# Mutating an antibody Fv against a Chlorobium DUF892 protein

The target is a DUF892 family protein from Chlorobium, possibly a single domain of it: MIEKKELLKKISAIEQSEESVIAIYSNHIQHVLRYSTLGKEVQSKILDMLQKLNLDLQSHKSTTKQLIESIEKSGKNVF

The starting Fv, with VH and VL each numbered sequentially: VH: QVQLVQSGAEVKKPGSSVKVSCKVSGGTDDDYSTNWVRQAPGQGLEWMGRIRNSNGTTNYAQKFQGRVTITADESTSTAYMELSSLRSEDTAVYYCARHHEFEPTAIWGQGTMVTVSS VL: DIQMTQSPSSLSASVGDRVTITCQASQDIFYLLNWYQHKPGKAPNLLISDASNLQTGVPSRFSGSGSGTHFTFTISSLQPEDIATYYCQHDHFLLSSTFGQGTKLEIK

Every structure and outcome here reflects how a prediction model sees the interface, and none was measured in a lab.

1. What does VL S49->Q + D91->P + F93->H + L94->Q do? Prediction: it is deleterious. In the parent, framework residue S49 grazes target Y35, while in CDR-L3, D91 forms a salt bridge with target R34, and F93 and L94 cover a patch around target L50. The mutant cannot be placed reliably. Losing both the charge and the hydrophobic cover may be responsible.

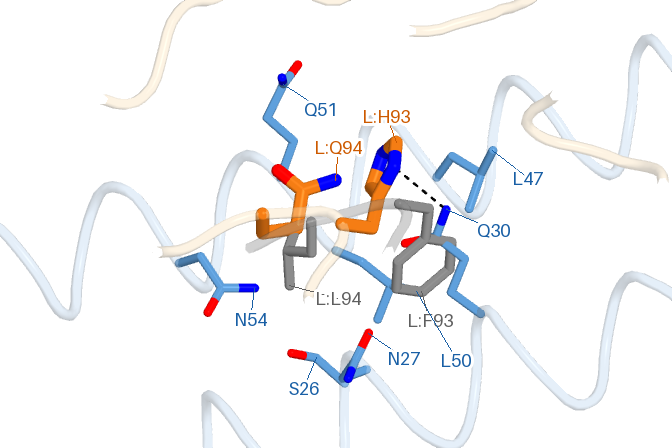
VL F93->H and L94->Q near target Q30, L47 and L50, with old side chains gray, new ones orange and target residues blue. Dashes in these pictures mark polar contacts in a single prediction; the discussion ignores those that don't recur across predictions.

2. How does VH D30->G + VL F30->Y + VL H92->Q fare? Prediction: it ranks lower. The parent's VH D30 pairs with target K40, VL F30 lies against target N27, H28 and H31, and VL H92 hydrogen-bonds to target S26 and N27. With no dependable pose for the mutant, the cause stays open.

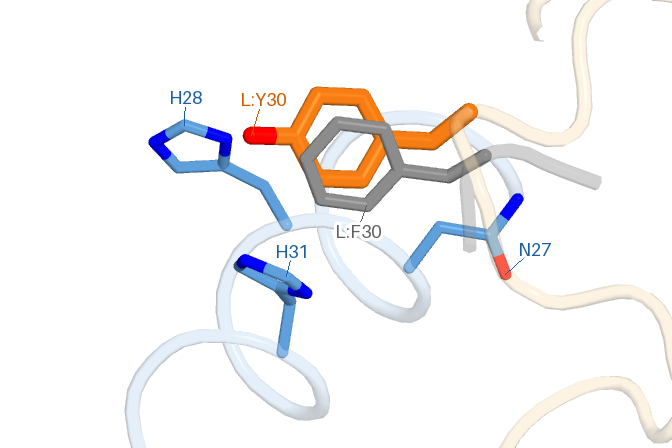
VL F30->Y beside target N27, H28 and H31.

3. What about VH D30->T + VH F102->H + VL L32->M + VL D91->E? Prediction: binding weakens. In the parent, VH F102 reaches from CDR-H3 to target L33, Q43 and L47, and VL L32 meets target N27 and Q30. The model settles on no pose, though a polar histidine plausibly suits those target leucines less than phenylalanine does.

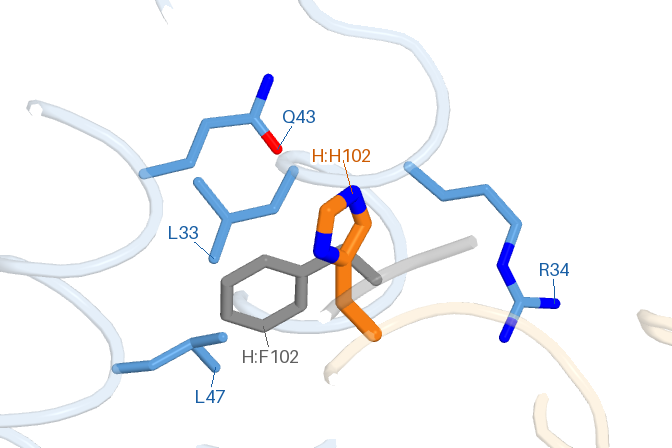
VH F102->H with target L33, R34, Q43 and L47.

4. What happens with VH S33->F + VL N53->R + VL L94->V? Prediction: the mutant ranks higher and becomes the parent. VH S33 had no stable contact, whereas F33 rests on target L47. VL R53 keeps the hydrogen bond to target Y35 and adds packing, and VL V94 retains leucine's contacts with target L50, Q51 and N54. Extra nonpolar burial may explain the gain, but no mutation is tested alone.

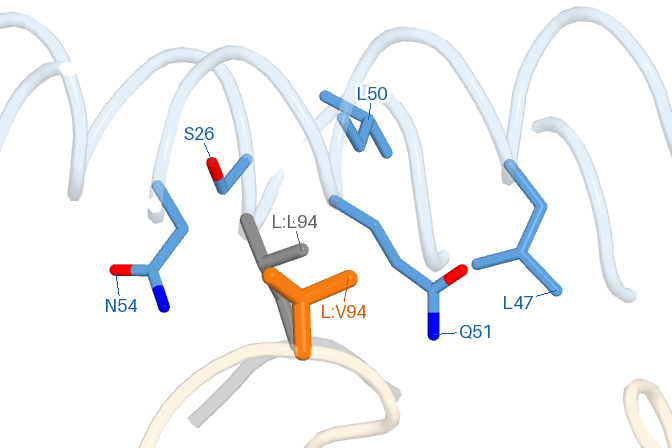
VL L94->V among target L50, Q51 and N54.

5. How does the model judge VH T57->I + VH F102->I + VL H92->N? Prediction: binding strengthens, and all three mutations carry forward. VH I57 in CDR-H2 extends threonine's contact with target Q51 to L55, a natural partner for a hydrophobic side chain. VH I102 trades target Q43 for R34 while staying on L33 and L47. VL N92 packs less than histidine and hydrogen-bonds to target S26 and N27. The VL D91 salt bridge disappears, so it seems dispensable.

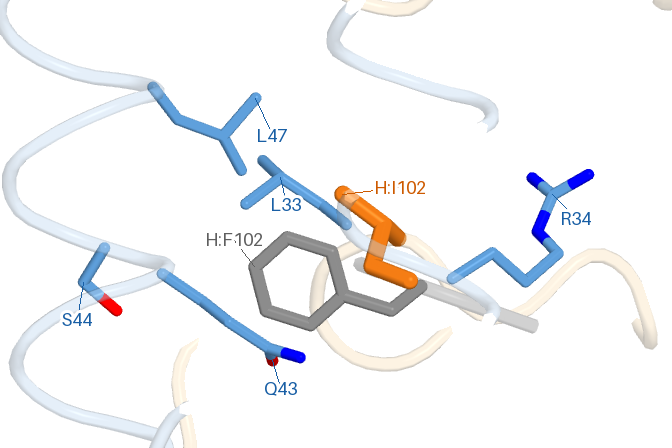
VH F102->I facing target L33, R34 and L47.

6. What comes of VH F33->I + VH I102->L + VL F30->K + VL D91->E? Prediction: the mutant is less likely to bind. VH I33 only brushes target L47, which phenylalanine covered, and VH L102 shifts its packing from target R34 to Q43. VL K30 and E91 keep their predecessors' contacts. Thinner cover on L47 could contribute, but the contacts single out no cause.

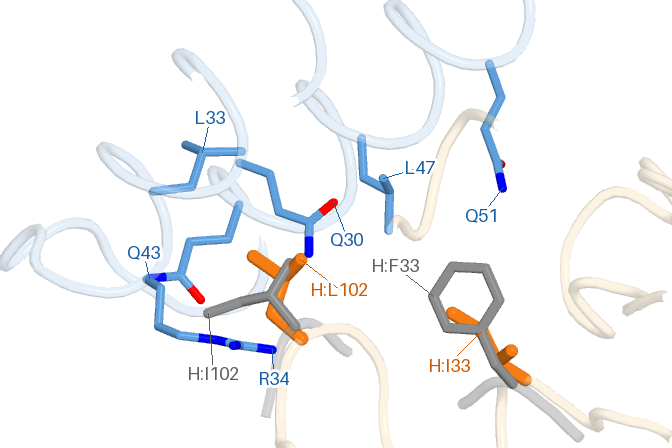
VH I102->L and F33->I around target L33, R34 and L47.

7. What is the effect of VH S54->K + VL F93->L + VL L95->K? Prediction: it is neutral, and the parent stays. VH K54 adds a hydrogen bond to target S44 and a salt bridge to D48, where serine had no steady partner. VL K95, replacing a leucine on target A23 and N54, reaches E19, and VL L93 holds target Q30 as before. VH D30 loses target K40, which may offset the new charge pairs.

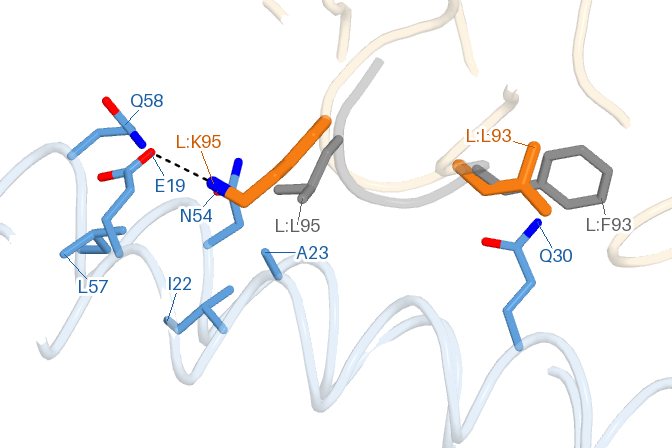
VL L95->K and F93->L near target E19, A23, Q30 and N54.

8. Where does VH D31->S + VH F33->M + VH P104->L + VL I29->M land? Prediction: about level with the parent, which is kept. VH 31 and VL 29 are peripheral before and after, and VH L104 sits on target R34 as proline did. VH M33 merely skims target L47 and Q51, so a looser contact here appears tolerable in this combination.

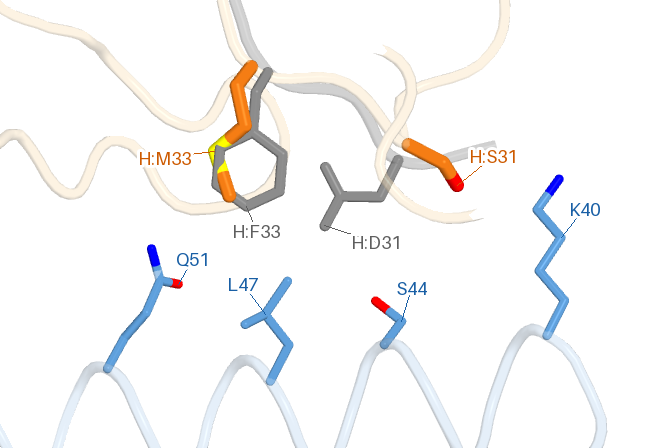
VH F33->M and D31->S with target K40, S44, L47 and Q51.

9. What does VH R52->W + VH I102->W + VL F30->S + VL Y31->H bring? Prediction: it is strongly deleterious. VH R52 in CDR-H2 forms a salt bridge with target D48 and hydrogen bonds to Q51 and the S44 backbone, all of which tryptophan replaces with packing alone. VH W102, perhaps too bulky, loses its hold on target L33, R34 and L47. VL S30 leaves target H31, while VL H31 gains a hydrogen bond to it. The VH losses look the likelier cause.

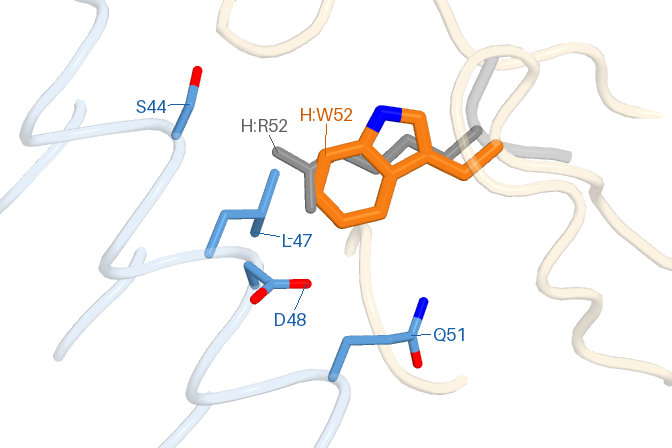
VH R52->W against target S44, L47, D48 and Q51.

10. How about VL L32->F + N92->I + L95->D? Prediction: it ranks far lower. The parent's L32 fits against target N27, Q30 and H31, N92 hydrogen-bonds to target S26 and N27, and L95 touches target A23 and N54. No reliable pose emerges. Isoleucine cannot make those side-chain hydrogen bonds, and aspartate might be repelled by target E19.

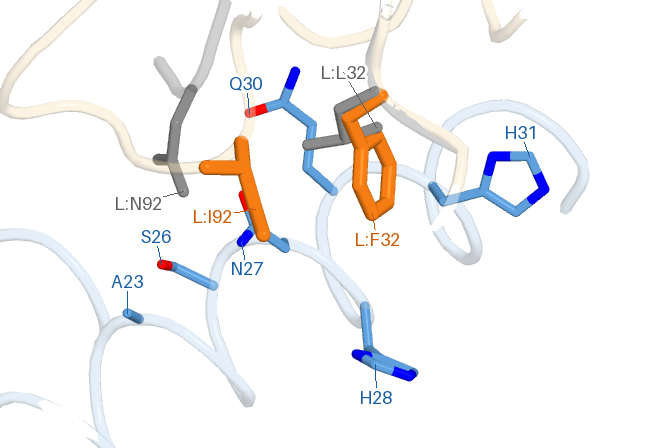
VL L32->F and N92->I, laid onto the parent's pose, near target S26, N27, Q30 and H31.

11. What follows from VH F33->M + VH N55->F + VL D28->S + VL D50->N? Prediction: binding weakens. VL N50 in CDR-L2 gains a hydrogen bond to target H31 but gives up aspartate's salt bridge to R34 and hydrogen bond to Y35. VH F55 loses asparagine's bond to target Q51, VH M33 loosens on target L47, and VL 28 stays peripheral. Since M33 was tolerated earlier, the lost polar contacts are more suspect.

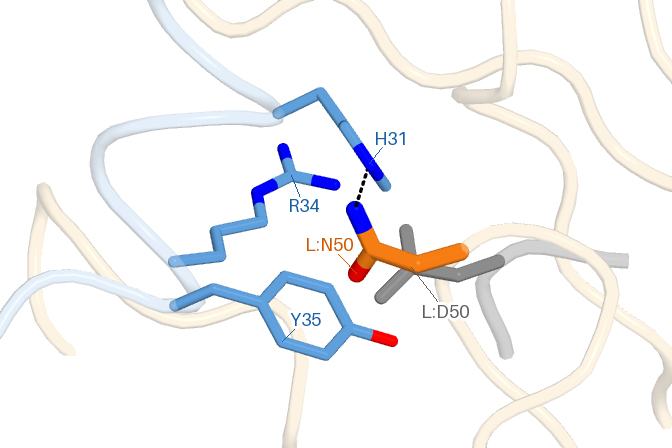
VL D50->N beside target H31, R34 and Y35.

12. How does VH E103->A + VL I29->S + VL D50->W + VL V94->E perform? Prediction: it is much less likely to bind. The first two positions hardly reach the target in the parent, but VL D50 pairs with target R34 and VL V94 sits on target S26 and L50. The mutant's pose is unresolved. Removing one charge and placing another against a leucine could both be costly.

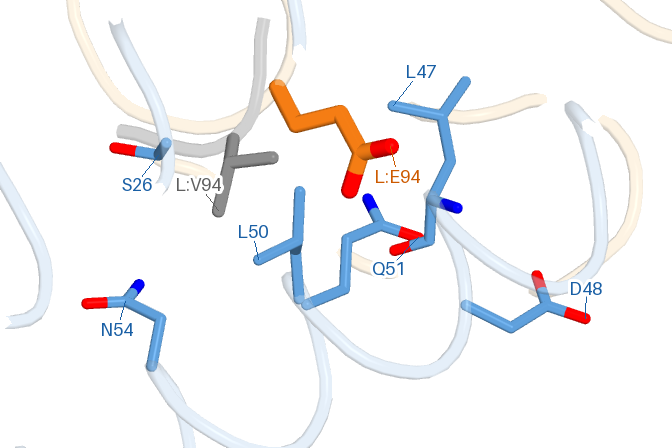
VL V94->E, laid onto the parent's pose, near target S26, L50 and N54.

13. What does the model make of VH R52->Y + VL F30->H + VL D91->K? Prediction: binding weakens sharply. VH Y52 only leans on target Q51, abandoning arginine's contacts with S44, L47 and D48. VL H30 loses target H28, and VL K91 keeps the backbone bond to target Q30 but brings positive charge toward R34. Again, an aromatic ring seems a poor substitute for VH R52.

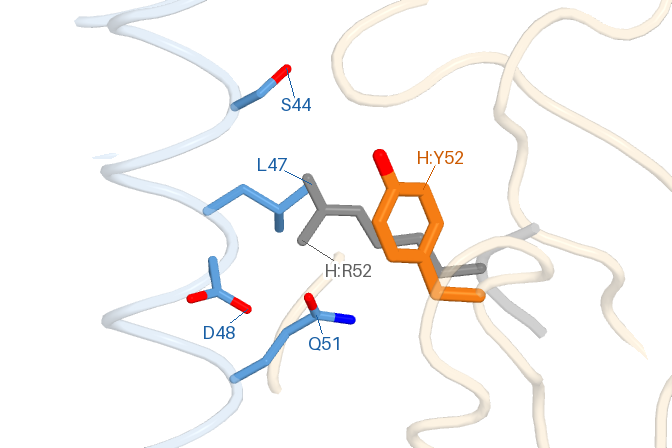
VH R52->Y with target S44, L47, D48 and Q51.

14. What results from VL F30->H + R53->N + V94->Y? Prediction: a large drop in rank. H30 keeps phenylalanine's partners, and N53 still hydrogen-bonds to target Y35 but stops packing on it. Y94 leaves target S26 and spreads from L50 onto L47 and Q51, while VH F33 loses L47. The tyrosine may crowd out its neighbor, though the contacts only partly explain so large a fall.

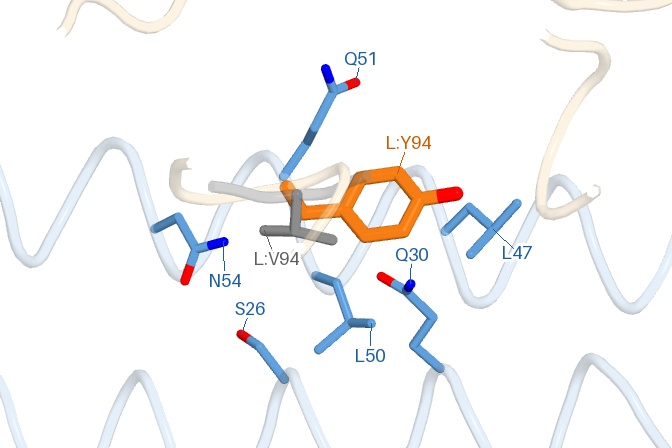
VL V94->Y among target L47, L50 and Q51.

15. What about VH N59->G + VL F30->Y + VL F93->L? Prediction: it is neutral, leaving the parent in place. Glycine removes only a glancing contact with target N54. VL Y30 meets target N27, H28 and H31 just as phenylalanine did. VL L93 keeps the backbone bond to target Q30 and also touches L47, suggesting that this position needs no ring.

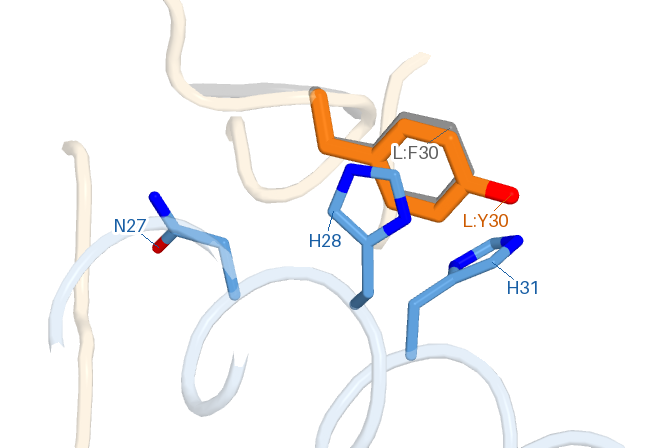
VL F30->Y next to target N27, H28 and H31.

16. How does VL F30->D + R53->Y + F93->L + L95->K turn out? Prediction: it is beneficial, and this mutant becomes the parent. D30 in CDR-L1 gives up target H31 but hydrogen-bonds to H28. Y53 swaps a hydrogen bond to target Y35 for packing on both H31 and Y35, and VL S49 now bonds to Y35. L93 keeps its backbone bond to target Q30, and K95 exchanges packing for a salt bridge with target E19. These last two appeared in neutral mutant 7, which hints at a role for D30 or Y53 without isolating either.

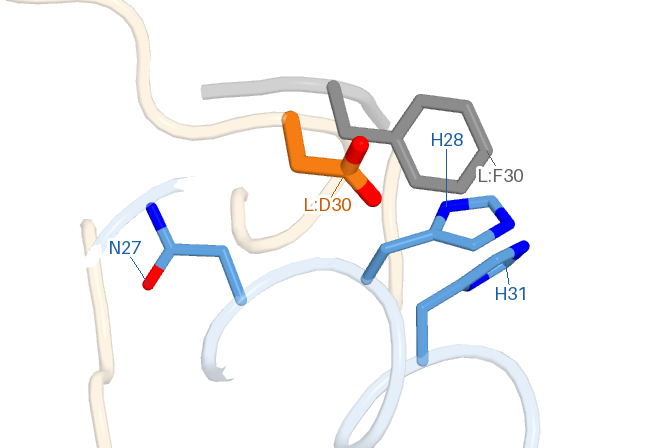
VL F30->D alongside target N27, H28 and H31.

17. What is the outcome of VH R52->F + VH I102->V + VL Y53->F? Prediction: it is strongly deleterious. VH F52 lies on target S44, L47 and Q51 but cannot supply arginine's salt bridge or side-chain hydrogen bonds. VH V102 keeps isoleucine's contacts and adds target L47, while VL F53 loses target H31. The missing arginine is the leading suspect, as in mutants 9 and 13.

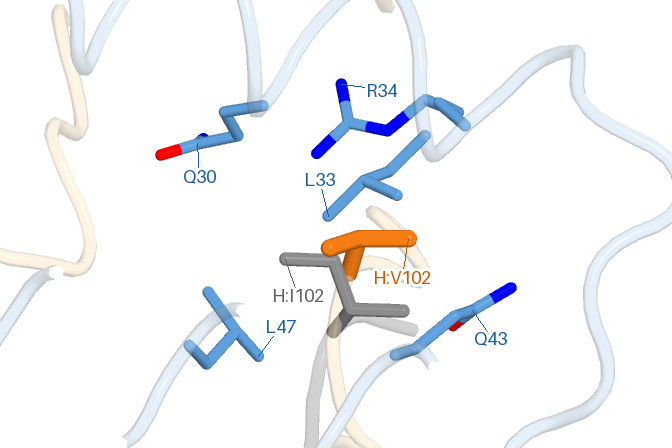
VH I102->V near target L33, R34 and L47.

18. What does VL D30->Y + L32->F + D50->E do? Prediction: the mutant ranks lower. Y30 packs on target I24 and H28 without aspartate's hydrogen bond, and F32 shifts from target Q30 to H28. E50 preserves the salt bridge to target R34 but loses Y35, and VL S49 loses its bond to Y35 too. Larger side chains may fit this helical surface less well.

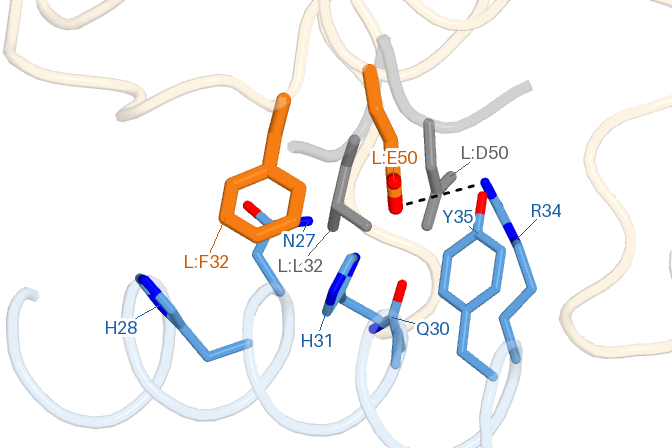
VL D50->E and L32->F with target N27, H28, H31, R34 and Y35.

The best design is mutant 16, which ranks far above the start and has a moderately confident predicted interface. It carries VH S33->F + T57->I + F102->I and VL F30->D + N53->Y + H92->N + F93->L + L94->V + L95->K.

Its sequence: VH: QVQLVQSGAEVKKPGSSVKVSCKVSGGTDDDYFTNWVRQAPGQGLEWMGRIRNSNGITNYAQKFQGRVTITADESTSTAYMELSSLRSEDTAVYYCARHHEIEPTAIWGQGTMVTVSS VL: DIQMTQSPSSLSASVGDRVTITCQASQDIDYLLNWYQHKPGKAPNLLISDASYLQTGVPSRFSGSGSGTHFTFTISSLQPEDIATYYCQHDNLVKSSTFGQGTKLEIK

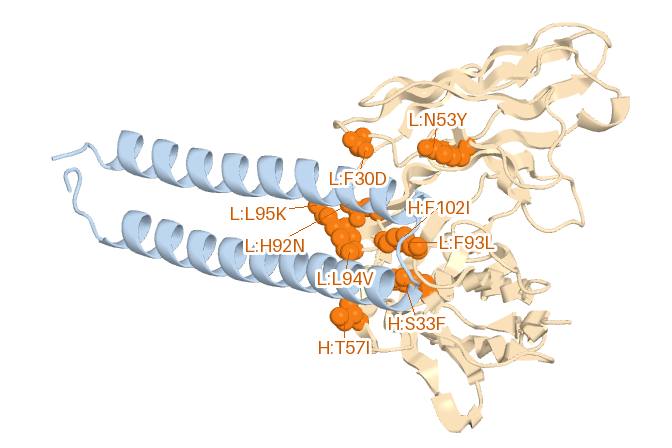
The final complex, with the target pale blue, the binder pale orange and side chains that differ from the start as orange spheres.

So what does this target want? Because mutations always came in groups, each preference is an inference. The predictions favor charged anchors: arginine at VH 52 for target S44, D48 and Q51, and aspartate at VL 50 for target R34. Every mutant that replaced either ranked lower, as did those altering VL L32 or D91.

Around these anchors, the predictions favor fitted hydrophobic side chains: phenylalanine at VH 33 on target L47, isoleucine at VH 57 on Q51, isoleucine at VH 102 on L33 and R34, and valine at VL 94 on L50. Tyrosine at VL 53 suits target H31 and Y35. Small polar residues, VL D30 and N92, suit target N27, H28 and Q30, while VL K95 complements E19 and the backbone of VL 93 holds Q30.

The model's results argue against aromatics at VH 52, tryptophan at VH 102, phenylalanine at VL 32, and polar or bulky residues at VL 94.